A tyrosine in a loop of the target, a DUF2093 domain-containing protein from Alphaproteobacteria, lies against the third helix of an 87-residue minibinder. The structures and the effect of every substitution described here are computed, not measured.

Target sequence: MMLDTLGRPARLRYLSGSYHVLAPGEFVTCAVTGKRIALPALRYWSHELQEPYADAAAATARYQEMKEKGRL

Starting binder sequence: MKSMKKAIKLFKKKLSKKEKKKAKKALKDFAKKHGALISDEVAEDWVNAMEKHGAESALEAFIDNIIGHASEDEKEELADLIVEALA

Folding the sequences together gives this model.
Amino acid sequence: MMLDTLGRPARLRYLSGSYHVLAPGEFVTCAVTGKRIALPALRYWSHELQEPYADAAAATARYQEMKEKGRL
Amino acid sequence: MKSMKKAIKLFKKKLSKKEKKKAKKALKDFAKKHGALISDEVAEDWVNAMEKHGAESALEAFIDNIIGHASEDEKEELADLIVEALA
């Protein structure tokens, strides 16, 4: 199925404090909650995990999970 | 140091509007010292995360988001700012 009127997911490379657009799109998907995040609303991501978060609570939950697993 | 324990205790209850304003300033000041400017909206979202997940976890995640790591020195530095701001 083509996404001709609903917008497309972007592909980003996340940096500390910024990101580069690898493939244009209108949203990314929060790695914790599954919510779609419009690029203008994107505020939170992990440079090390290369994933975005919908809010600070999601970022915190993932940080805690990964710290407990020894991956941070 | 014991500042993180004090900060954790301060966040065990819901903060008043005035307390949230002071906590947001502490987060913004910390970010600025480390080369980052965060909006009031972003700072508030992190304060809310501290209330939801506990101050220690959220502070560590915040520092990691700003600097890319959360050493004991940075955790104590931020905890000091928060305790001073809310004192």
């Amino acid at each position: 199925m083509m996404l001709d009127t609903l917008g497309r997911p972007a592909r980003l490379r996340y940096l500390s404090g910024s990101y580069h657009v690898l493939a244009p799109g209108e949203f990314v998907t929060c790695a914790v909650t599954g919510k779609r995040i419009a690029l203008p609303a994107l505020r939170y991501w992990s440079h090390e995990l290369q994933e975005p978060y919908a809010d600070a609570a999601a970022a915190t939950a993932r940080y805690q999970e990964m710290k407990e697993k020894g991956r941070l | 140091m014991k500042s993180m324990k004090k900060a954790i205790k301060l966040f065990k209850k819901k903060l008043s509007k005035k307390e949230k304003k002071k906590a947001k300033k502490a987060l913004k000041d910390f970010a600025k010292k480390h080369g980052a400017l965060i909006s009031d909206e972003v700072a508030e979202d992190w304060v809310n995360a501290m209330e939801k997940h506990g101050a220690e976890s959220a502070l560590e995640a915040f520092i990691d988001n700003i600097i890319g790591h959360a050493s004991e020195d940075e955790k104590e530095e931020l905890a000091d700012l928060i305790v001073e701001a809310l004192a």

That tyrosine is target Tyr44, and binder Val42, Asp45 and Trp46 gather around it. The binder's fourth helix runs past target Thr60 and Tyr63, and its Glu60 forms a salt bridge with target Lys67. All substitutions are in the binder.

## Candidate 1

Trp46Tyr with Ala49Gly versus the starting design: predicted binding is much weaker. Beforehand, both helix 3 residues rest on target Ala56, and the tryptophan also meets target Tyr44. The variant cannot be placed reliably. A smaller ring, a missing methyl group and a more flexible helix could all contribute, but the two effects cannot be separated. Neither substitution is kept.

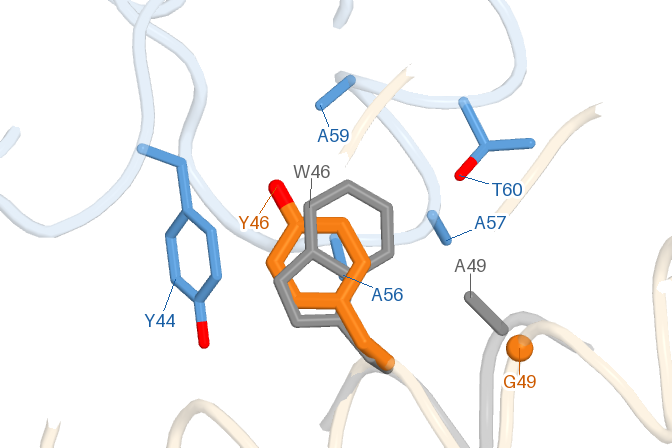
Trp46Tyr and Ala49Gly near target Tyr44, Ala56 and Thr60, with old side chains gray, new ones orange and target residues blue. Throughout, dashed lines are the polar contacts of just the one model drawn; a bond that most other predictions lack is treated as absent in the text.

## Candidate 2

According to the structural model, His53Tyr leaves binding about the same. The loop histidine touches target Ala57 and Thr60 and hydrogen bonds to the Ala57 backbone. Tyrosine gives up that bond but extends its packing to target Ala61, perhaps an even trade. The starting design remains the best design so far.

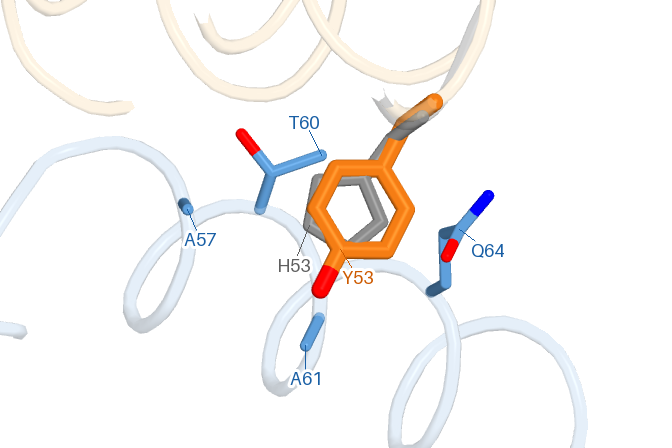
His53Tyr beside target Ala57, Thr60 and Ala61.

## Candidate 3

Introduced into the binder, Asp45Ala gives a greatly improved predicted affinity. The helix 3 aspartate hydrogen bonds to target Tyr44 and the target Ala56 backbone, whereas alanine simply rests against Tyr44. Nearby contacts shift: binder Trp46 reaches target Ala59, binder Asp64 bonds to target Ser46, and binder Ala58 replaces binder His53 and Ala61 against target Thr60. Burying the carboxylate may cost more than its hydrogen bonds repay. Asp45Ala is carried forward.

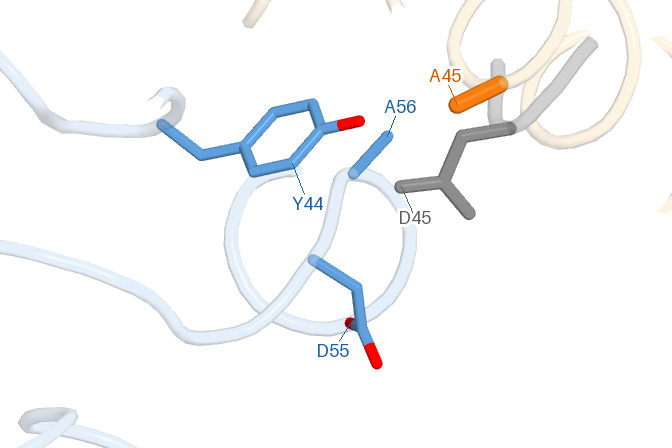
Asp45Ala with target Tyr44, Asp55 and Ala56.

## Candidate 4

Relative to the best design so far, Gly54Asp is predicted to make a better binder. The loop glycine only grazes target Thr60, while aspartate lies against target Gln64. Binder Lys75 also ceases to sit close to the like charge of target Lys67. Either change could help, and the substitution is kept.

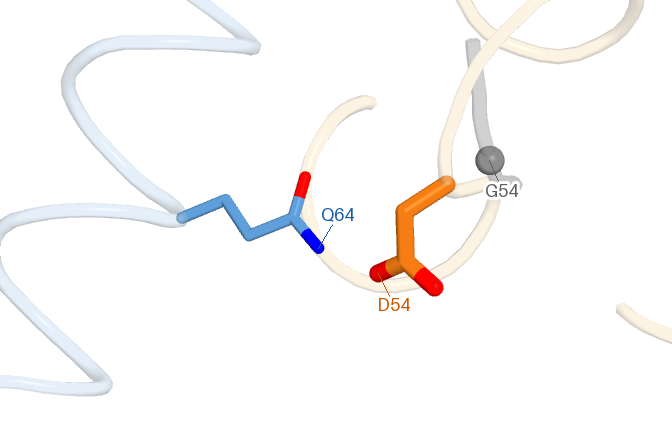
Gly54Asp next to target Gln64.

## Candidate 5

With His53Leu and Glu74Ile together, the complex is expected to form more readily. Binder His53 by now touches only target Ala57, and leucine covers target Thr60 as well. Binder position 74, in helix 5, has no lasting target contact before or after. The loop offers the more visible explanation, but neither substitution is tested alone. Both are carried forward.

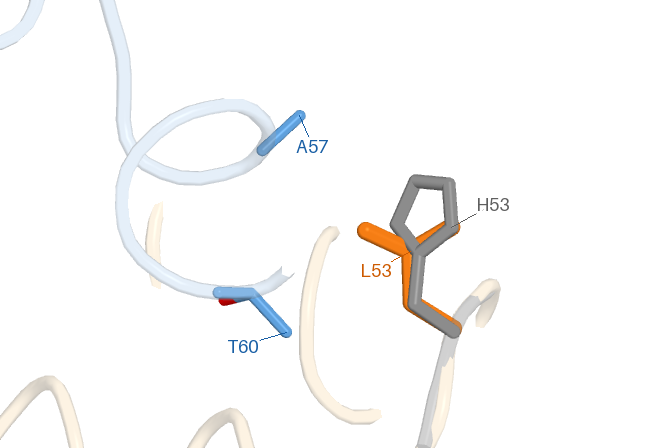
His53Leu against target Ala57 and Thr60.

## Candidate 6

Ala45Leu versus the best design so far: far weaker in the prediction. Alanine fits against target Tyr44, but with leucine no dependable binding arrangement emerges. Since aspartate and leucine both fare worse than alanine, space here is probably limited whatever the polarity. Alanine stays.

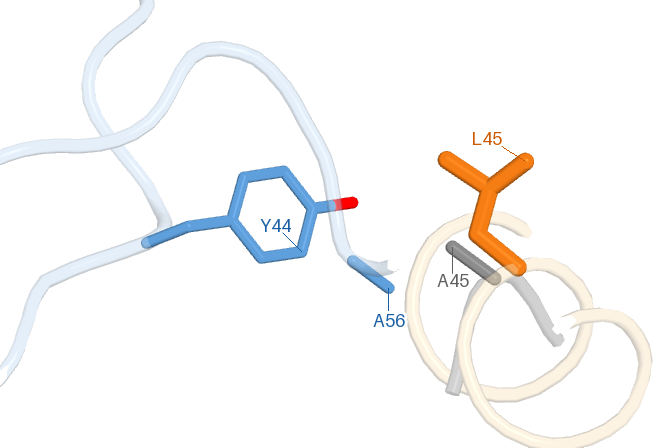
Ala45Leu beside target Tyr44 and Ala56.

## Candidate 7

In the model, Asn65Arg sharply decreases binding. The helix 4 asparagine shares a main-chain hydrogen bond with target Gly17, and the arginine variant has no reliable placement. Its long, charged side chain may be hard to accommodate against the target's loops. It is dropped.

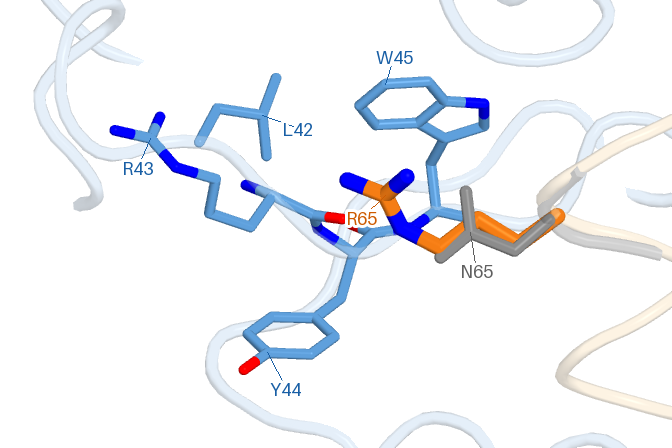
Asn65Arg, laid onto the earlier design's pose, with target Arg43, Tyr44 and Trp45.

## Candidate 8

Trp46His leaves the predicted affinity severely compromised. The tryptophan spans target Tyr44, Ala56 and Ala59, covering both loop and helix. With histidine, the binder's position becomes uncertain. A smaller, more polar ring probably cannot cover this largely nonpolar patch, and tryptophan is retained.

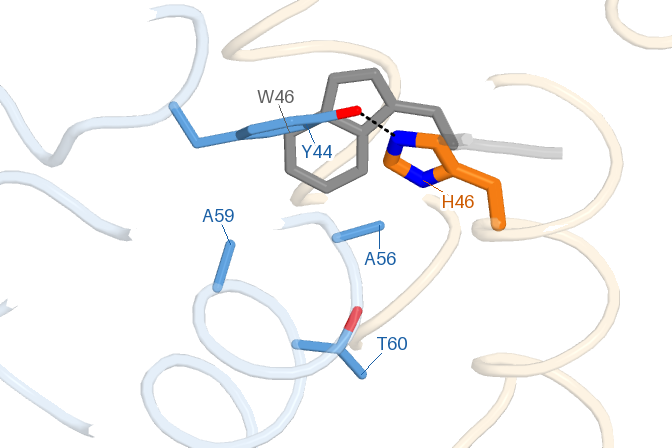
Trp46His among target Tyr44, Ala56, Ala59 and Thr60.

## Candidate 9

Relative to the best design so far, Ser57Ala is computed to make a roughly equivalent binder. Either side chain at this helix 4 position touches target Gln64, and in the variant binder Asp54 gains a hydrogen bond to that glutamine. The hydroxyl appears dispensable, but without a clear gain serine stays.

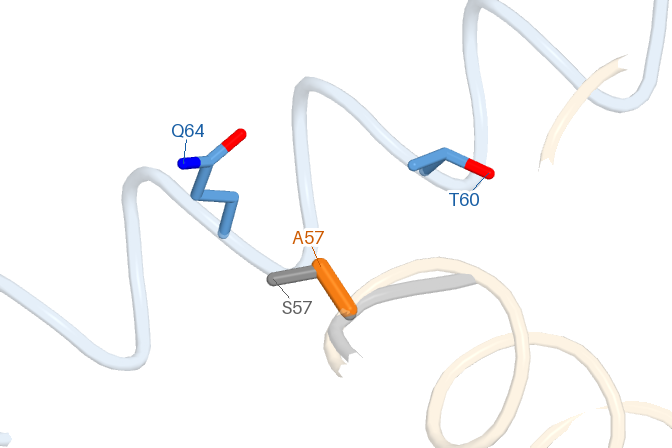
Ser57Ala near target Thr60 and Gln64.

## Candidate 10

If the binder undergoes Asp54Thr, the complex is predicted to form much less readily. Aspartate leans on target Gln64 and threonine hydrogen bonds to it, so the contacts do not explain the loss. The missing charge may matter, or a side chain branched next to the backbone may suit this loop poorly. Aspartate is retained.

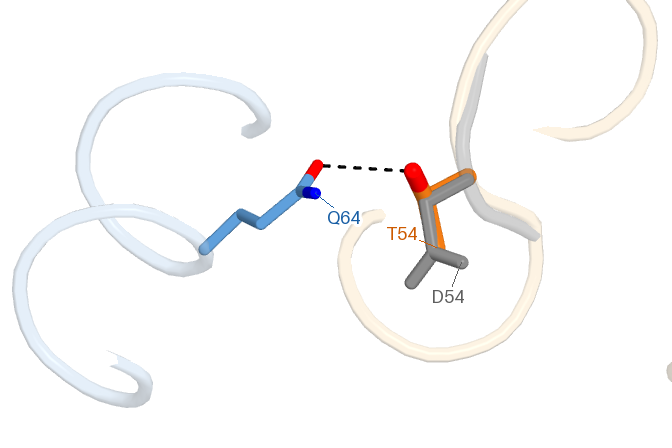
Asp54Thr beside target Gln64.

## Candidate 11

Gly68Thr versus the best design so far: modelled binding is much weaker. The glycine, in the loop after helix 4, hydrogen bonds through its backbone to target His47. The threonine variant yields no trustworthy arrangement. This close approach may need glycine's small size or its backbone freedom, and glycine stays.

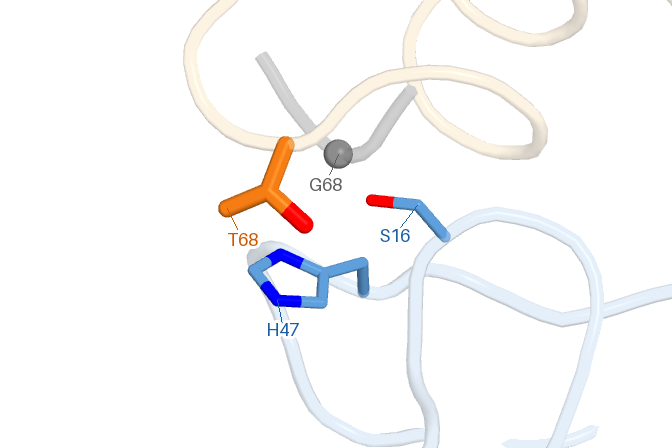
Gly68Thr, laid onto the earlier design's pose, with target Ser16 and His47.

## Candidate 12

According to the structural model, Asp64Ala greatly decreases binding. From helix 4, the aspartate hydrogen bonds to target Ser46 and the backbone of target His47 and Glu48. Alanine keeps only the packing against target Tyr63. Other contacts go too, including binder Ala45 on target Tyr44 and binder Asp54 on target Gln64. A carboxylate suits a loop offering hydroxyl and amide donors, and this one probably anchors the wider interface. It is retained.

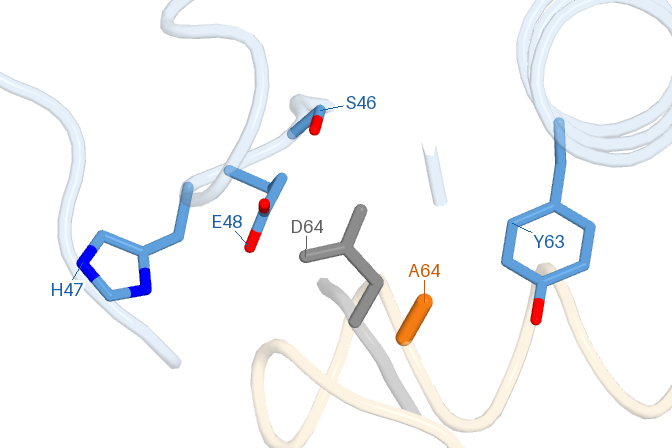
Asp64Ala with target Ser46, His47, Glu48 and Tyr63.

## Candidate 13

Introduced into helix 4, Ala58Asn gives a badly compromised predicted affinity. Alanine sits against target Thr60, while the asparagine variant cannot be positioned with confidence. A larger polar group may crowd the place where the binder and target helices meet. The substitution is dropped.

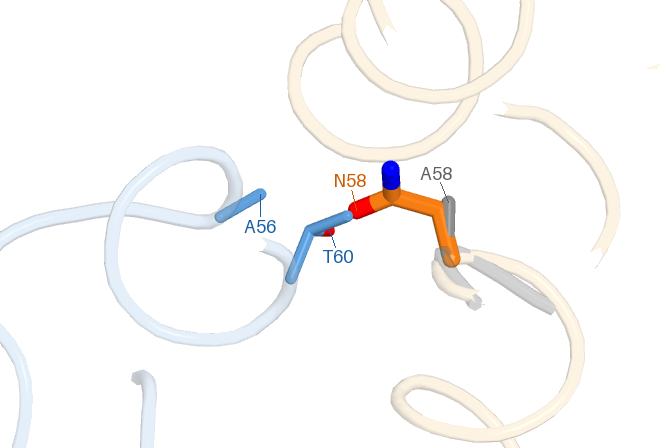
Ala58Asn, laid onto the earlier design's pose, near target Ala56 and Thr60.

## Candidate 14

Relative to the best design so far, Asn65Gln is predicted to make a better binder. Glutamine preserves the main-chain bond with target Gly17, adds hydrogen bonds to the backbone of target Arg43 and Trp45, and lies along target Tyr44 and Trp45. Binder Asp64 gains contact with target His47, though binder Ile67 loses a backbone bond to target Ser16. The extra methylene seems to give the amide better reach. Asn65Gln is carried forward.

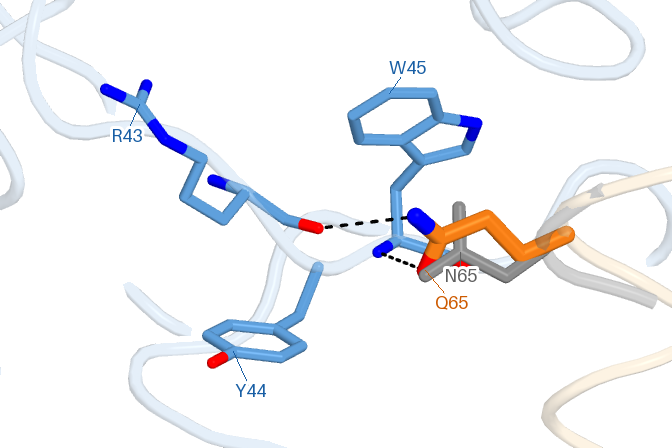
Asn65Gln alongside target Arg43, Tyr44 and Trp45.

## Candidate 15

With Asp54Tyr, the complex is expected to form less readily. Tyrosine touches target Gln64 as aspartate does, and binder Ser57 even gains a hydrogen bond to it, so the contacts leave the decline unexplained. Glycine, threonine and tyrosine all trail aspartate, which suggests a role for its charge or its fit to the loop. Aspartate stays.

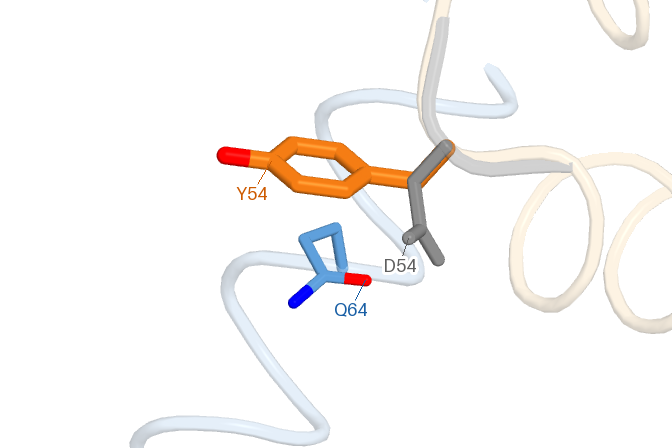
Asp54Tyr next to target Gln64.

## Candidate 16

Gly68Thr versus the best design so far, which now carries Gln65: predicted binding is again far weaker. Glycine's backbone bond to target His47 gives way to a complex that cannot be modelled reliably. Threonine is thus disfavored with either amide at binder position 65, and it is dropped.

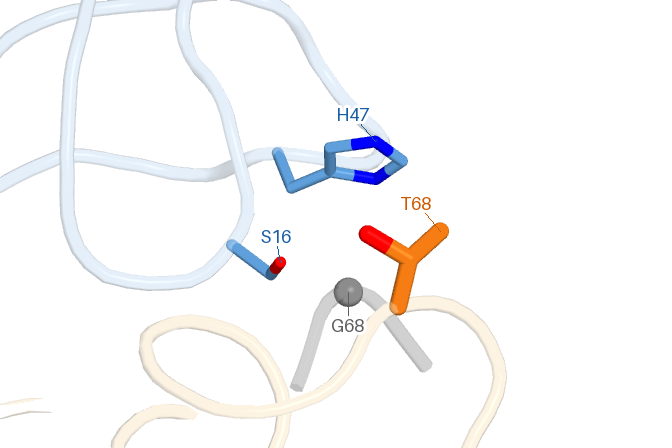
Gly68Thr, laid onto the earlier design's pose, beside target Ser16 and His47.

## Candidate 17

In the model, Gln65Glu strongly decreases binding. Glutamine bonds to the backbone of target Arg43 and Trp45, whereas the glutamate variant finds no convincing position. The shapes are nearly identical, but glutamate is charged and cannot donate hydrogen bonds to backbone carbonyls, which probably accounts for the loss. Glutamine is retained.

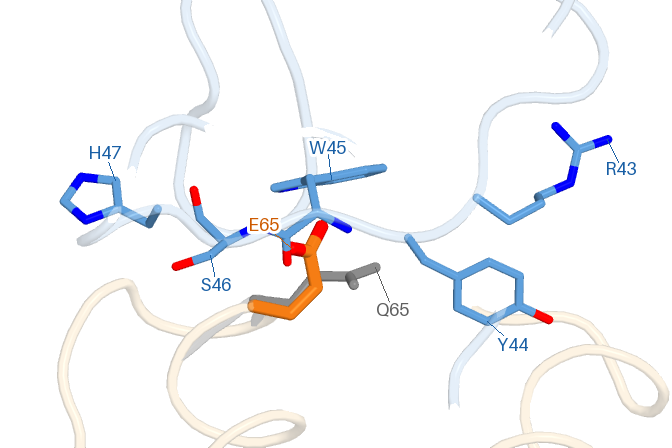
Gln65Glu with target Arg43, Tyr44, Trp45 and Ser46.

## Candidate 18

Introduced into the binder, Ile66Thr gives a much poorer predicted affinity. The helix 4 isoleucine only brushes target Ser16 and Gly17, and threonine makes no persistent contact. Elsewhere, packing is lost between binder Ala45 and target Tyr44 and between binder Glu60 and target Lys67, as is the bond from binder Asp64 to target Ser46. Isoleucine may support the binder's own fold and so position these residues. It stays.

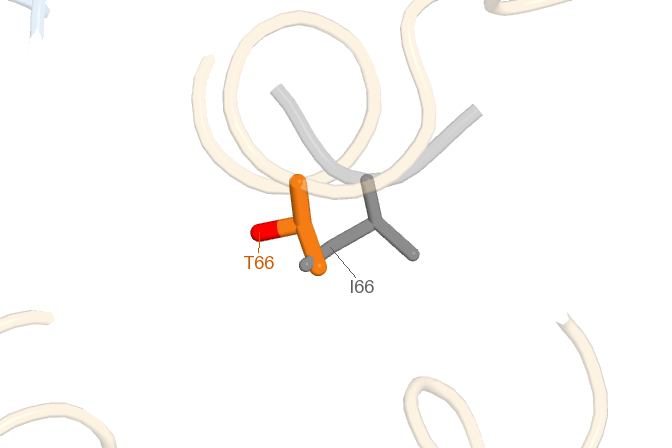
Ile66Thr, with the old binder laid onto the new pose and no target residue close enough to draw.

## The best design and what the target favors

Candidate 14 is the best overall, carrying Asp45Ala, His53Leu, Gly54Asp, Asn65Gln and Glu74Ile. Its interface is modelled with confidence, and its predicted binding is far better than that of the starting design.

Final binder sequence: MKSMKKAIKLFKKKLSKKEKKKAKKALKDFAKKHGALISDEVAEAWVNAMEKLDAESALEAFIDQIIGHASEDIKEELADLIVEALA

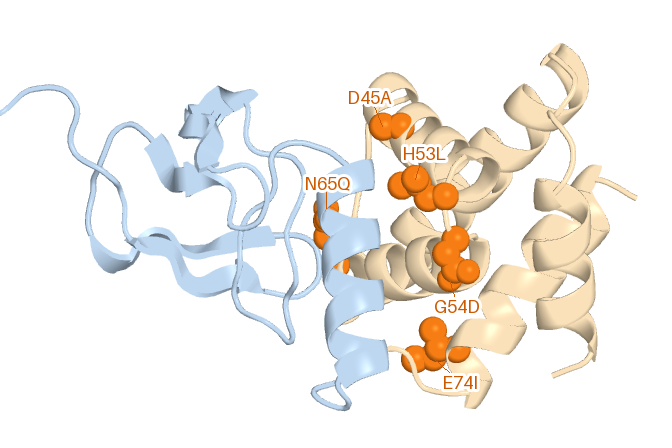
The whole final complex, with the target pale blue, the binder pale orange and side chains that differ from the start as orange spheres.

Over target Tyr44, Ala56 and Ala59, the predictions favor a large aromatic beside a very small side chain: binder Trp46 and Ala45. Along the target loop from Arg43 to Glu48, they favor polar groups matched to the backbone: a carboxylate at binder position 64 and glutamine's long, neutral amide at 65, followed by glycine at 68.

Facing the target helix, they favor a compact binder Ala58 against target Thr60 and binder Asp54 beside target Gln64. Binder position 57 accepts serine or alanine, and leucine at 53 is favored only as part of a pair with Ile74. Binder Ile66 appears worth keeping despite its slight contact with the target.

In the binder, the predictions argue against aspartate or leucine at 45, histidine at 46, threonine or tyrosine at 54, asparagine at 58, alanine at 64, either charge at 65, and threonine at 66 or 68. An added hydrogen bond is no guarantee of stronger predicted binding, as positions 45 and 54 show.